Engineer: The target is a KTSC domain-containing protein from Alkalihalobacterium, possibly just one domain of it.

Target sequence: MTLSYTTIDTENIESIAYDKTTKKFHVRFKTGEIFVYYAVTEQSYVSFMASNEKENYYLKMIKGKYEERKVS

Starting nanobody, numbered sequentially along its chain: QVQLQESGGGLVQAGGSLRLSCAGSGRLSNFDTLAWFRQAPGKEREFVSSINVDDGRTVYRDSVKGRFTIARDNAANAVYLQMNSLKPEDTAVYYCAAFDFERALVYWGQGTQVTVSS

Backbone model:
């Protein structure tokens, strides 16, 4: 099945997707850029989903903490 | 959509124990992960523990490892948090949460107060 992106309401992030099988966390920005983060644990994703400040959580806890690939 | 309700909170002396329960109006087995979070006054809500619905793997915040145990009971459609050796720093409102990874949805309970006196 195609990986489904889900819209979230942040200043710069348009949508996200988490593949629990491969542990890949996808982040699509409103600019159209997509970054994929590798080996993102379920705990990290759960904490991101639970955050009231999702973009802030991303910047502090995801960006720069996991291997990153720009895919668009 | 699911409604979650916590119970089992209360006032307890340091070193004591409490068992929190969380019941769902819909099947909790339909979610990817069930979790407990907590929030103390003036602080951000923080992760306490989670259990993966598919494989039963558990994760604990370091400060509660060895003291807290998360468990689920599919027949009762419930998730539990056994809290032993409680400390004043465990004082918080405890929230049950159910996570749908694909839809990026979190369903929260209303919270149950846990107060640990010294």
């Amino acid at each position: 099945m195609t990986l489904s992106y889900t819209t979230i309401d942040t200043e710069n992030i348009e949508s996200i997707a988490y593949d629990k099988t491969t542990k890949k966390f996808h982040v699509r920005f409103k600019t159209g850029e997509i970054f994929v983060y590798y080996a993102v644990t379920e705990q990290s994703y759960v904490s991101f989903m639970a955050s009231n400040e999702k973009e802030n959580y991303y910047l502090k806890m995801i960006k720069g903490k996991y291997e990153e690939r720009k895919v668009s | 959509q699911v409604q979650l309700q916590e119970s089992g909170g209360g006032l307890v002396q340091a070193g004591g124990s409490l068992r929190l329960s969380c019941a769902g109006s819909g099947r909790l087995s339909n979610f990817d992960t069930l979790a407990w979070f907590r929030q103390a006054p003036g602080k951000e809500r923080e992760f306490v523990s989670s259990i993966n619905v598919d494989d039963g793997r558990t994760v604990y915040r370091d400060s509660v490892k060895g003291r807290f145990t998360i468990a689920r009971d599919n027949a009762a459609n419930a998730v539990y948090l056994q809290m032993n050796s409680l400390k004043p720093e465990d004082t918080a409102v405890y929230y049950c949460a159910a996570f749908d990874f694909e839809r990026a949805l979190v369903y929260w309970g209303q919270g149950t107060q846990v107060t640990v006196s010294s």

Analyst: All structures and binding changes here are computational predictions, unconfirmed by measurement.

Engineer: The first step is F99Y, in the binder's CDR3. What happens?

Analyst: It is computed to be strongly unfavorable. F99 rests against V46, M49 and A50 on the target's helix. Tyrosine keeps V46 and M49 and hydrogen-bonds to the V46 backbone, but loses A50. Elsewhere, the binder's F101 and E102 lose backbone hydrogen bonds to target Y45 and T6, and its V106 leaves M49, while binder D32 and F37 gain contact with target K20 and S47. Fitting a hydroxyl into this nonpolar patch seems to shift the whole loop.

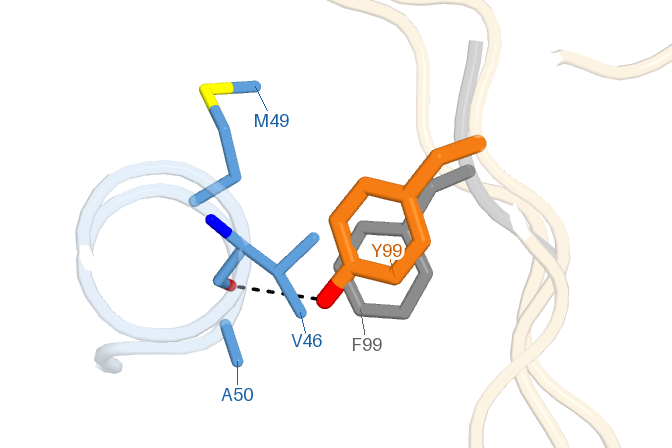
F99Y beside target V46, M49 and A50, with the old side chain in gray, the new one in orange and target residues in blue. In every panel, a dashed line is a polar contact in that particular model; the text follows the consensus of the predictions, so the two can differ.

Engineer: What about F101R, in the same loop?

Analyst: That ranks far lower than the parent, still the starting design. F101 nestles among the target's Y18, K20, E42, Y45, V46 and M49, while the arginine variant cannot be placed reliably. A positive charge probably suits these largely nonpolar surroundings poorly, especially beside K20.

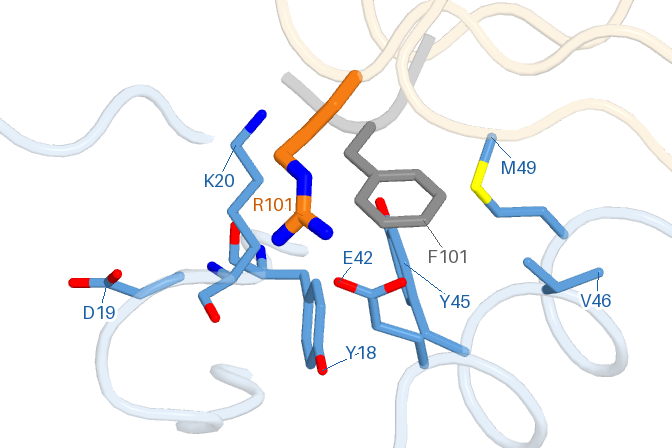
F101R laid onto the parent's pose, with target residues including Y18, K20, E42 and Y45.

Engineer: And F99K/F101W together?

Analyst: The pair comes out far behind in the prediction, with no dependable binding geometry. Lysine would bring charge to the target's V46 and M49, and tryptophan may be too large for the space F101 fills. Either could be responsible.

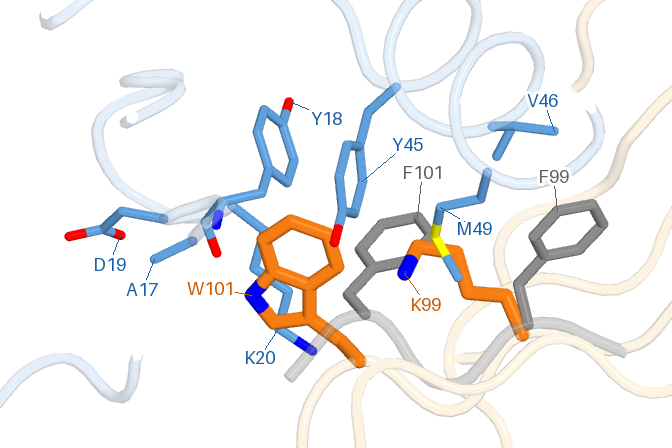
F99K/F101W laid onto the parent's pose, with target residues including Y18, Y45, V46 and M49.

Engineer: How does D32L, in CDR1, fare?

Analyst: The predicted effect is strongly negative. The binder's D32 forms a salt bridge with K20 in a target loop, which leucine cannot do. The variant's placement is uncertain, but I infer that this charge pair helps hold the complex together.

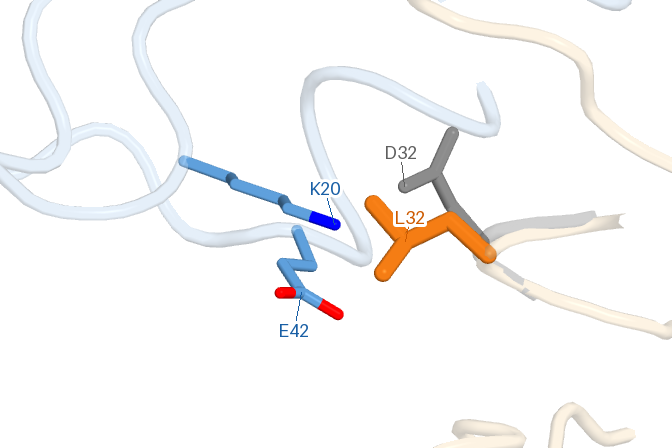
D32L laid onto the parent's pose, near target K20 and E42.

Engineer: What does V106L do in CDR3?

Analyst: It ranks lower. Valine touches the target's M49, and leucine reaches A50 too, while binder R103 gains a backbone hydrogen bond to target T6. However, the binder's F37 loses V46, F99 loses A50, and F101 loses its backbone bond to Y45. The longer side chain may displace its neighbors.

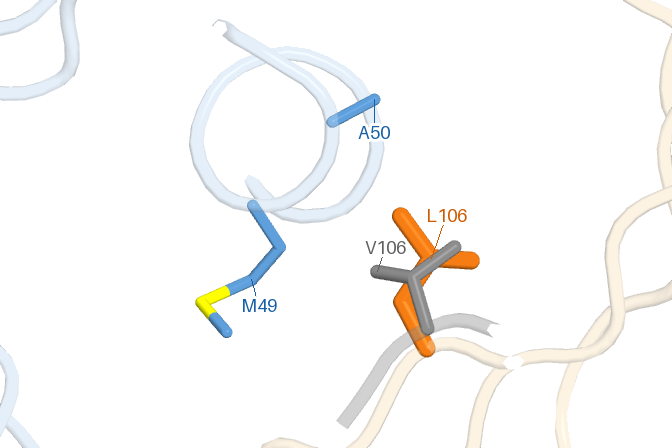
V106L beside target M49 and A50.

Engineer: Next is F101V.

Analyst: This is computed to be highly unfavorable, and no trustworthy pose emerges. Valine is nonpolar, but probably too short to span from the target's Y18 to its helix as the phenyl ring does. Hydrophobicity alone seems insufficient here.

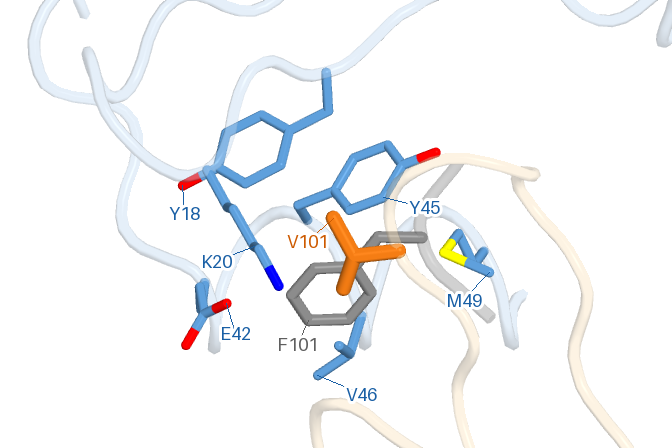
F101V among target Y18, K20, E42, Y45, V46 and M49.

Engineer: What about R57I, in CDR2?

Analyst: It comes out ahead in the prediction and becomes the parent. Neither arginine nor isoleucine makes lasting contact with the target, so the contacts don't explain the gain.

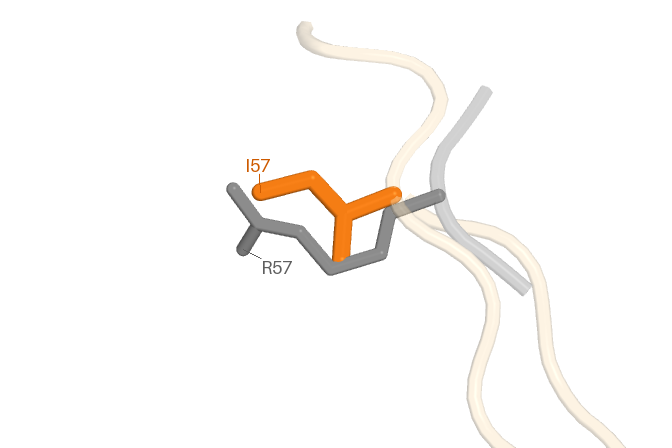
R57I, with no target residue close enough to be drawn.

Engineer: How does T33S, in CDR1, compare with that parent?

Analyst: The predicted effect is neutral, and it isn't kept. In the parent, T33 hydrogen-bonds to the target's E42 and leans against V46. Serine only grazes V46, suggesting that threonine's contacts contribute little.

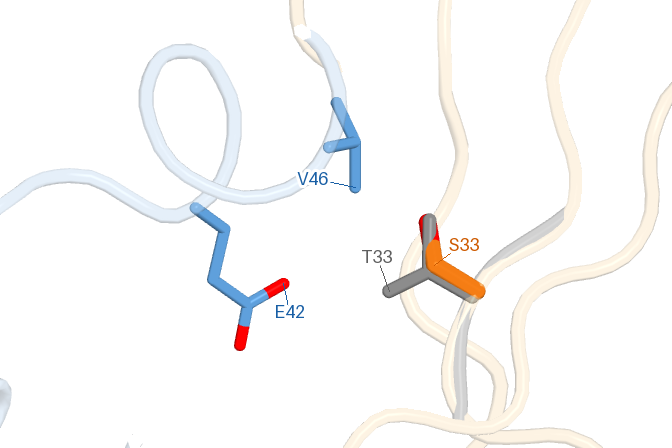
T33S near target E42 and V46.

Engineer: And T33V/R103E, across CDR1 and CDR3?

Analyst: That ranks about level, so the parent stays. Valine retains contact with target V46 but has no hydroxyl for E42, and the binder's F47 loses V46. Binder position 103 only brushes target T6 with either charge. Both positions appear tolerant, though opposing effects could cancel.

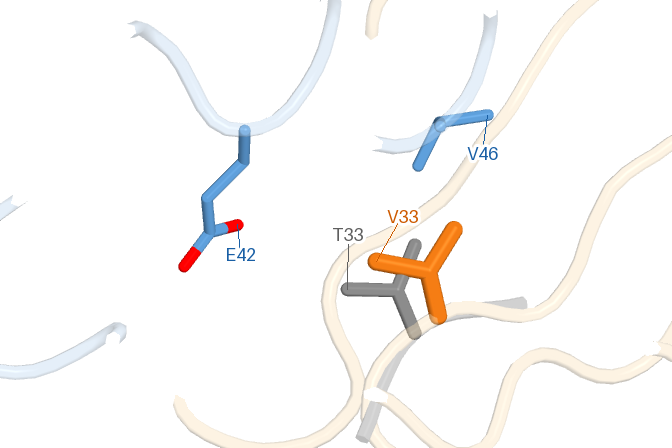
T33V near target E42 and V46.

Engineer: What happens with N52D, in CDR2?

Analyst: It is computed to be favorable, and joins R57I in the parent. Asparagine hydrogen-bonds to the target's E42, whereas aspartate lies against both E42 and K20 and forms a salt bridge with K20. The binder's D32 also gains a backbone hydrogen bond to K20, although F101 loses its bond to Y45. Engaging the lysine more fully apparently outweighs placing a negative charge near E42.

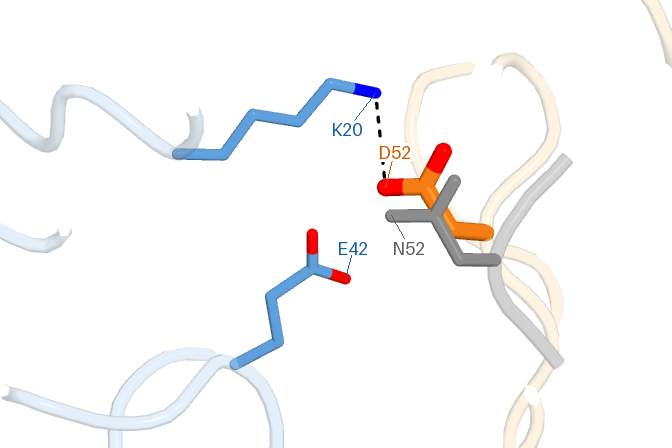
N52D beside target K20 and E42.

Engineer: What about D55T, further along CDR2?

Analyst: The prediction is essentially unchanged, and the parent keeps aspartate. Neither residue steadily engages the target, so this charge seems dispensable.

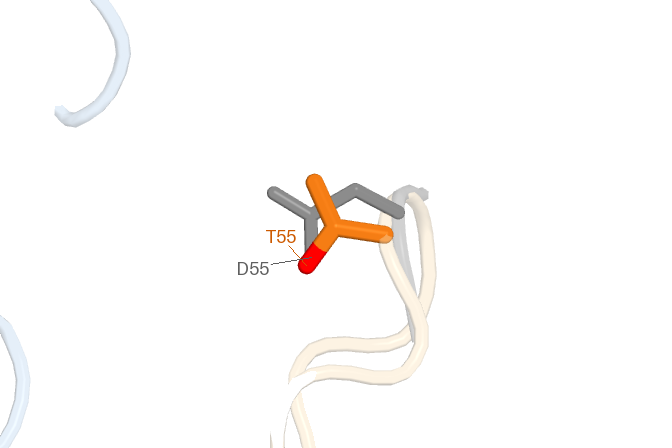
D55T, with no target residue near enough to show.

Engineer: How does V106P do?

Analyst: It comes out behind in the prediction. Valine's contact with target M49 gives way to glancing contacts with M49 and A50, and proline may also constrain the CDR3 backbone. Together with the leucine result, this suggests that valine fits the available space well.

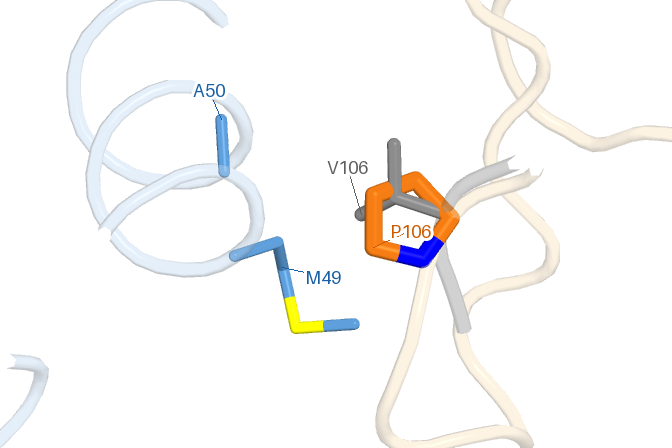
V106P near target M49 and A50.

Engineer: And D32Y?

Analyst: It ranks much lower. Aspartate holds the target's K20 through a salt bridge and a backbone hydrogen bond, while tyrosine scarcely reaches it. The binder's T33 also loses target V46, and its D52 loses contact with E42. Leucine and tyrosine both remove the charge and add bulk, so either change could matter.

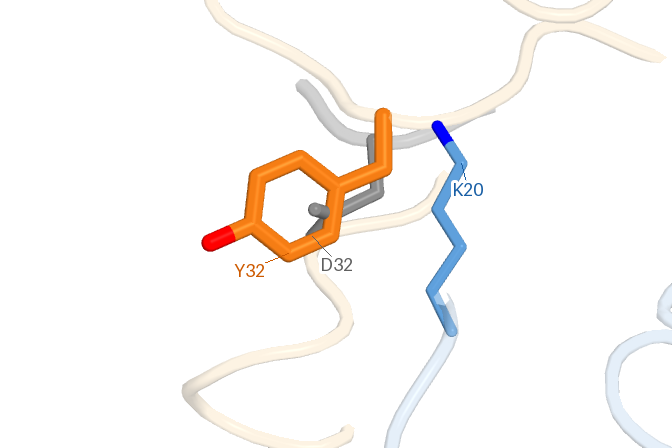
D32Y near target K20.

Engineer: What does F101R/A104L give, in CDR3?

Analyst: The predicted effect is heavily negative, and the pose is unreliable. The mutations replace the phenyl ring in the target's pocket and the small alanine against target T6. F101R alone already ranks far lower in an earlier parent, so this tells us little about A104L.

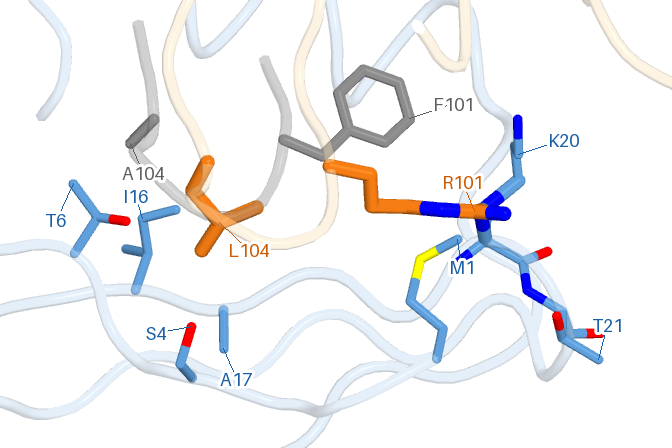
F101R/A104L with target residues including T6, I16 and K20.

Engineer: Next is D52T/F101L.

Analyst: That falls far behind in the prediction. Threonine gives up the salt bridge to target K20 and only skims E42. Leucine keeps most of phenylalanine's contacts and regains the backbone bond to Y45, but misses V46. The binder's D32 and E102 lose their backbone bonds to K20 and T6. The lost charge and the lost ring are both plausible causes, and this step can't separate them.

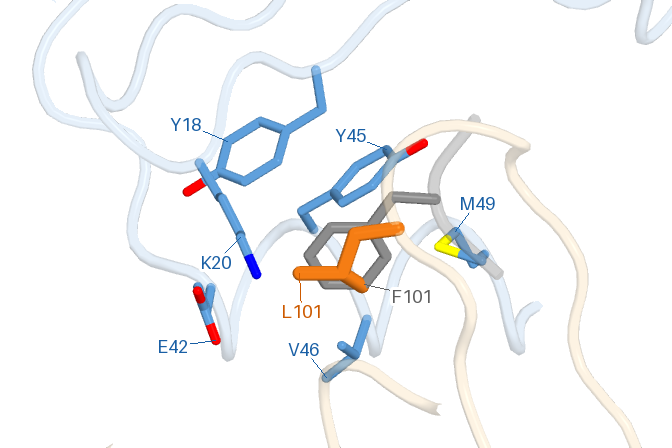
F101L among target Y18, K20, E42, Y45, V46 and M49.

Engineer: What about A104K by itself?

Analyst: It is computed to be very unfavorable. Lysine still touches the target's T6, as alanine does, but the binder's E102 loses its backbone hydrogen bond there. Binder D32 and F37 pick up contacts with target K20 and S47, evidently without compensating. A long, charged side chain may push CDR3 out of position.

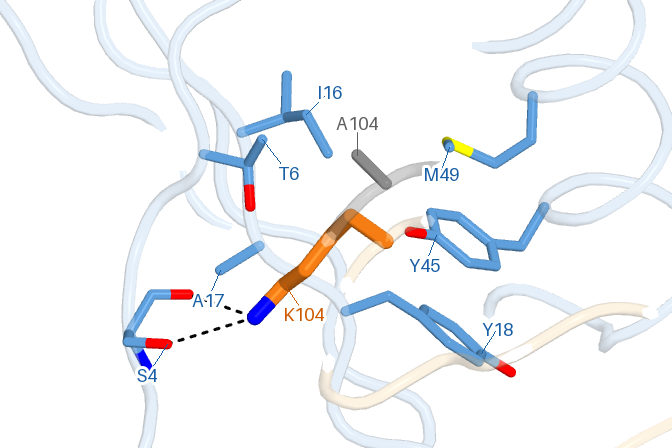
A104K with target residues including T6, I16, Y18 and M49.

Engineer: How does T33S/V59L, in CDR1 and CDR2, compare?

Analyst: The pair ranks higher, and both mutations enter the parent. Serine trades threonine's hydrogen bond and packing for faint contact with target E42 and V46. At binder position 59, valine touches target Q43, while leucine extends to E42 as well. The binder's D54 also settles against K20. T33S was neutral in an earlier parent, which hints at leucine's longer reach as the cause, but V59L is never tested alone.

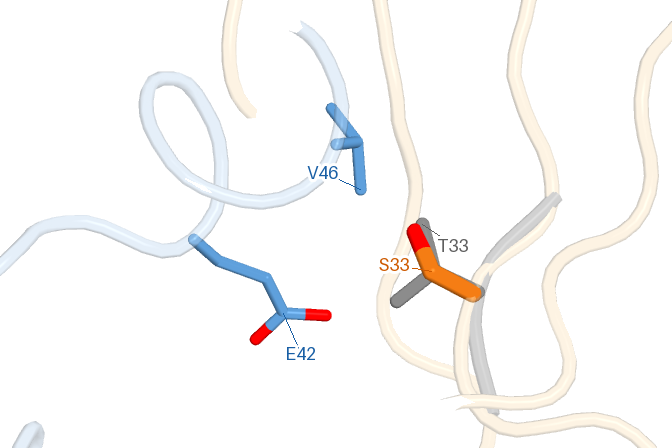
T33S beside target E42 and V46.

Engineer: And E102Q, in CDR3?

Analyst: It comes out even in the prediction and isn't carried forward. Glutamine preserves the backbone hydrogen bond to target T6 and adds a hydrogen bond to the backbone of S4. The charge here seems unimportant, and an extra hydrogen bond need not help, perhaps because water competes for it.

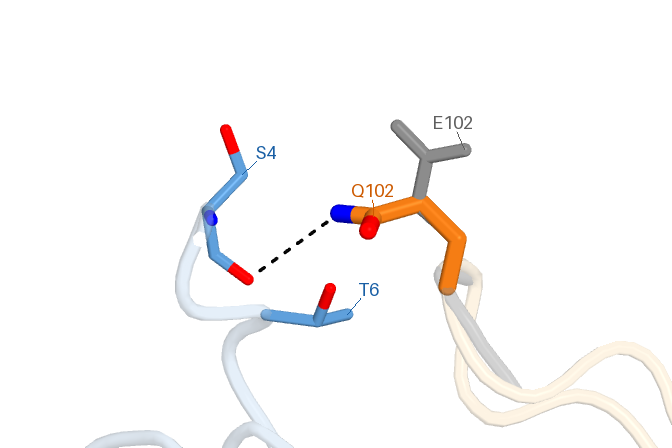
E102Q near target S4 and T6.

Engineer: What does S33P do?

Analyst: Its predicted effect is sharply negative. Proline sits more firmly against target V46 than serine does, but the binder's D32 loses its backbone bond to K20, and D52 loses its packing with K20 and E42. Since serine, threonine and valine all appear tolerated here, proline's backbone constraint probably disturbs the neighboring acidic residues.

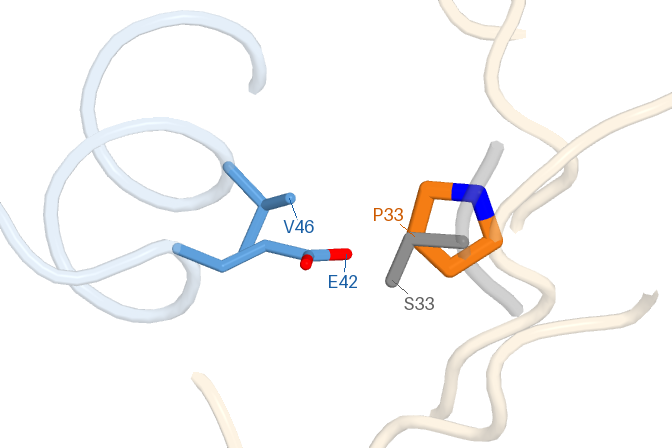
S33P near target E42 and V46.

Engineer: Which design is best overall?

Analyst: It carries T33S/N52D/R57I/V59L, ranks far higher than the start, and has a confidently predicted interface.

Final sequence: QVQLQESGGGLVQAGGSLRLSCAGSGRLSNFDSLAWFRQAPGKEREFVSSIDVDDGITLYRDSVKGRFTIARDNAANAVYLQMNSLKPEDTAVYYCAAFDFERALVYWGQGTQVTVSS

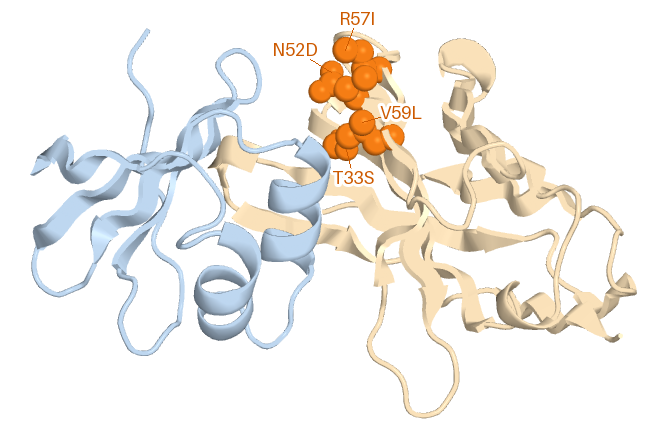
The whole final complex, with the target in pale blue, the binder in pale orange and side chains that differ from the start as orange spheres.

Engineer: So what does this target want from a binder?

Analyst: The predictions favor nonpolar cover for its helix and negative charge around its K20. On the binder, F101 fills the pocket between target Y18 and the helix, F99 covers V46 and M49, and V106 adds to M49. Framework residues F37, F47 and W108 also lie against the helix, though none is varied. Binder D32, D52 and D54 all form salt bridges with K20, with direct support for aspartate at 32 and 52.

They also favor keeping the binder's A104 small and the E102 backbone bonded to target T6. Isoleucine at binder position 57 is preferred for unclear reasons, as is leucine at 59 when paired with serine at 33. Positions 55 and 103, and the side chain at 102, look more forgiving.

The changes they disfavor in the binder are tyrosine at 99, arginine or valine at 101, bulky neutral residues at 32, lysine at 104, leucine at 106, and proline at 33 or 106. Here a new contact tends to be a poor trade when it unsettles CDR3 or the aspartates around K20.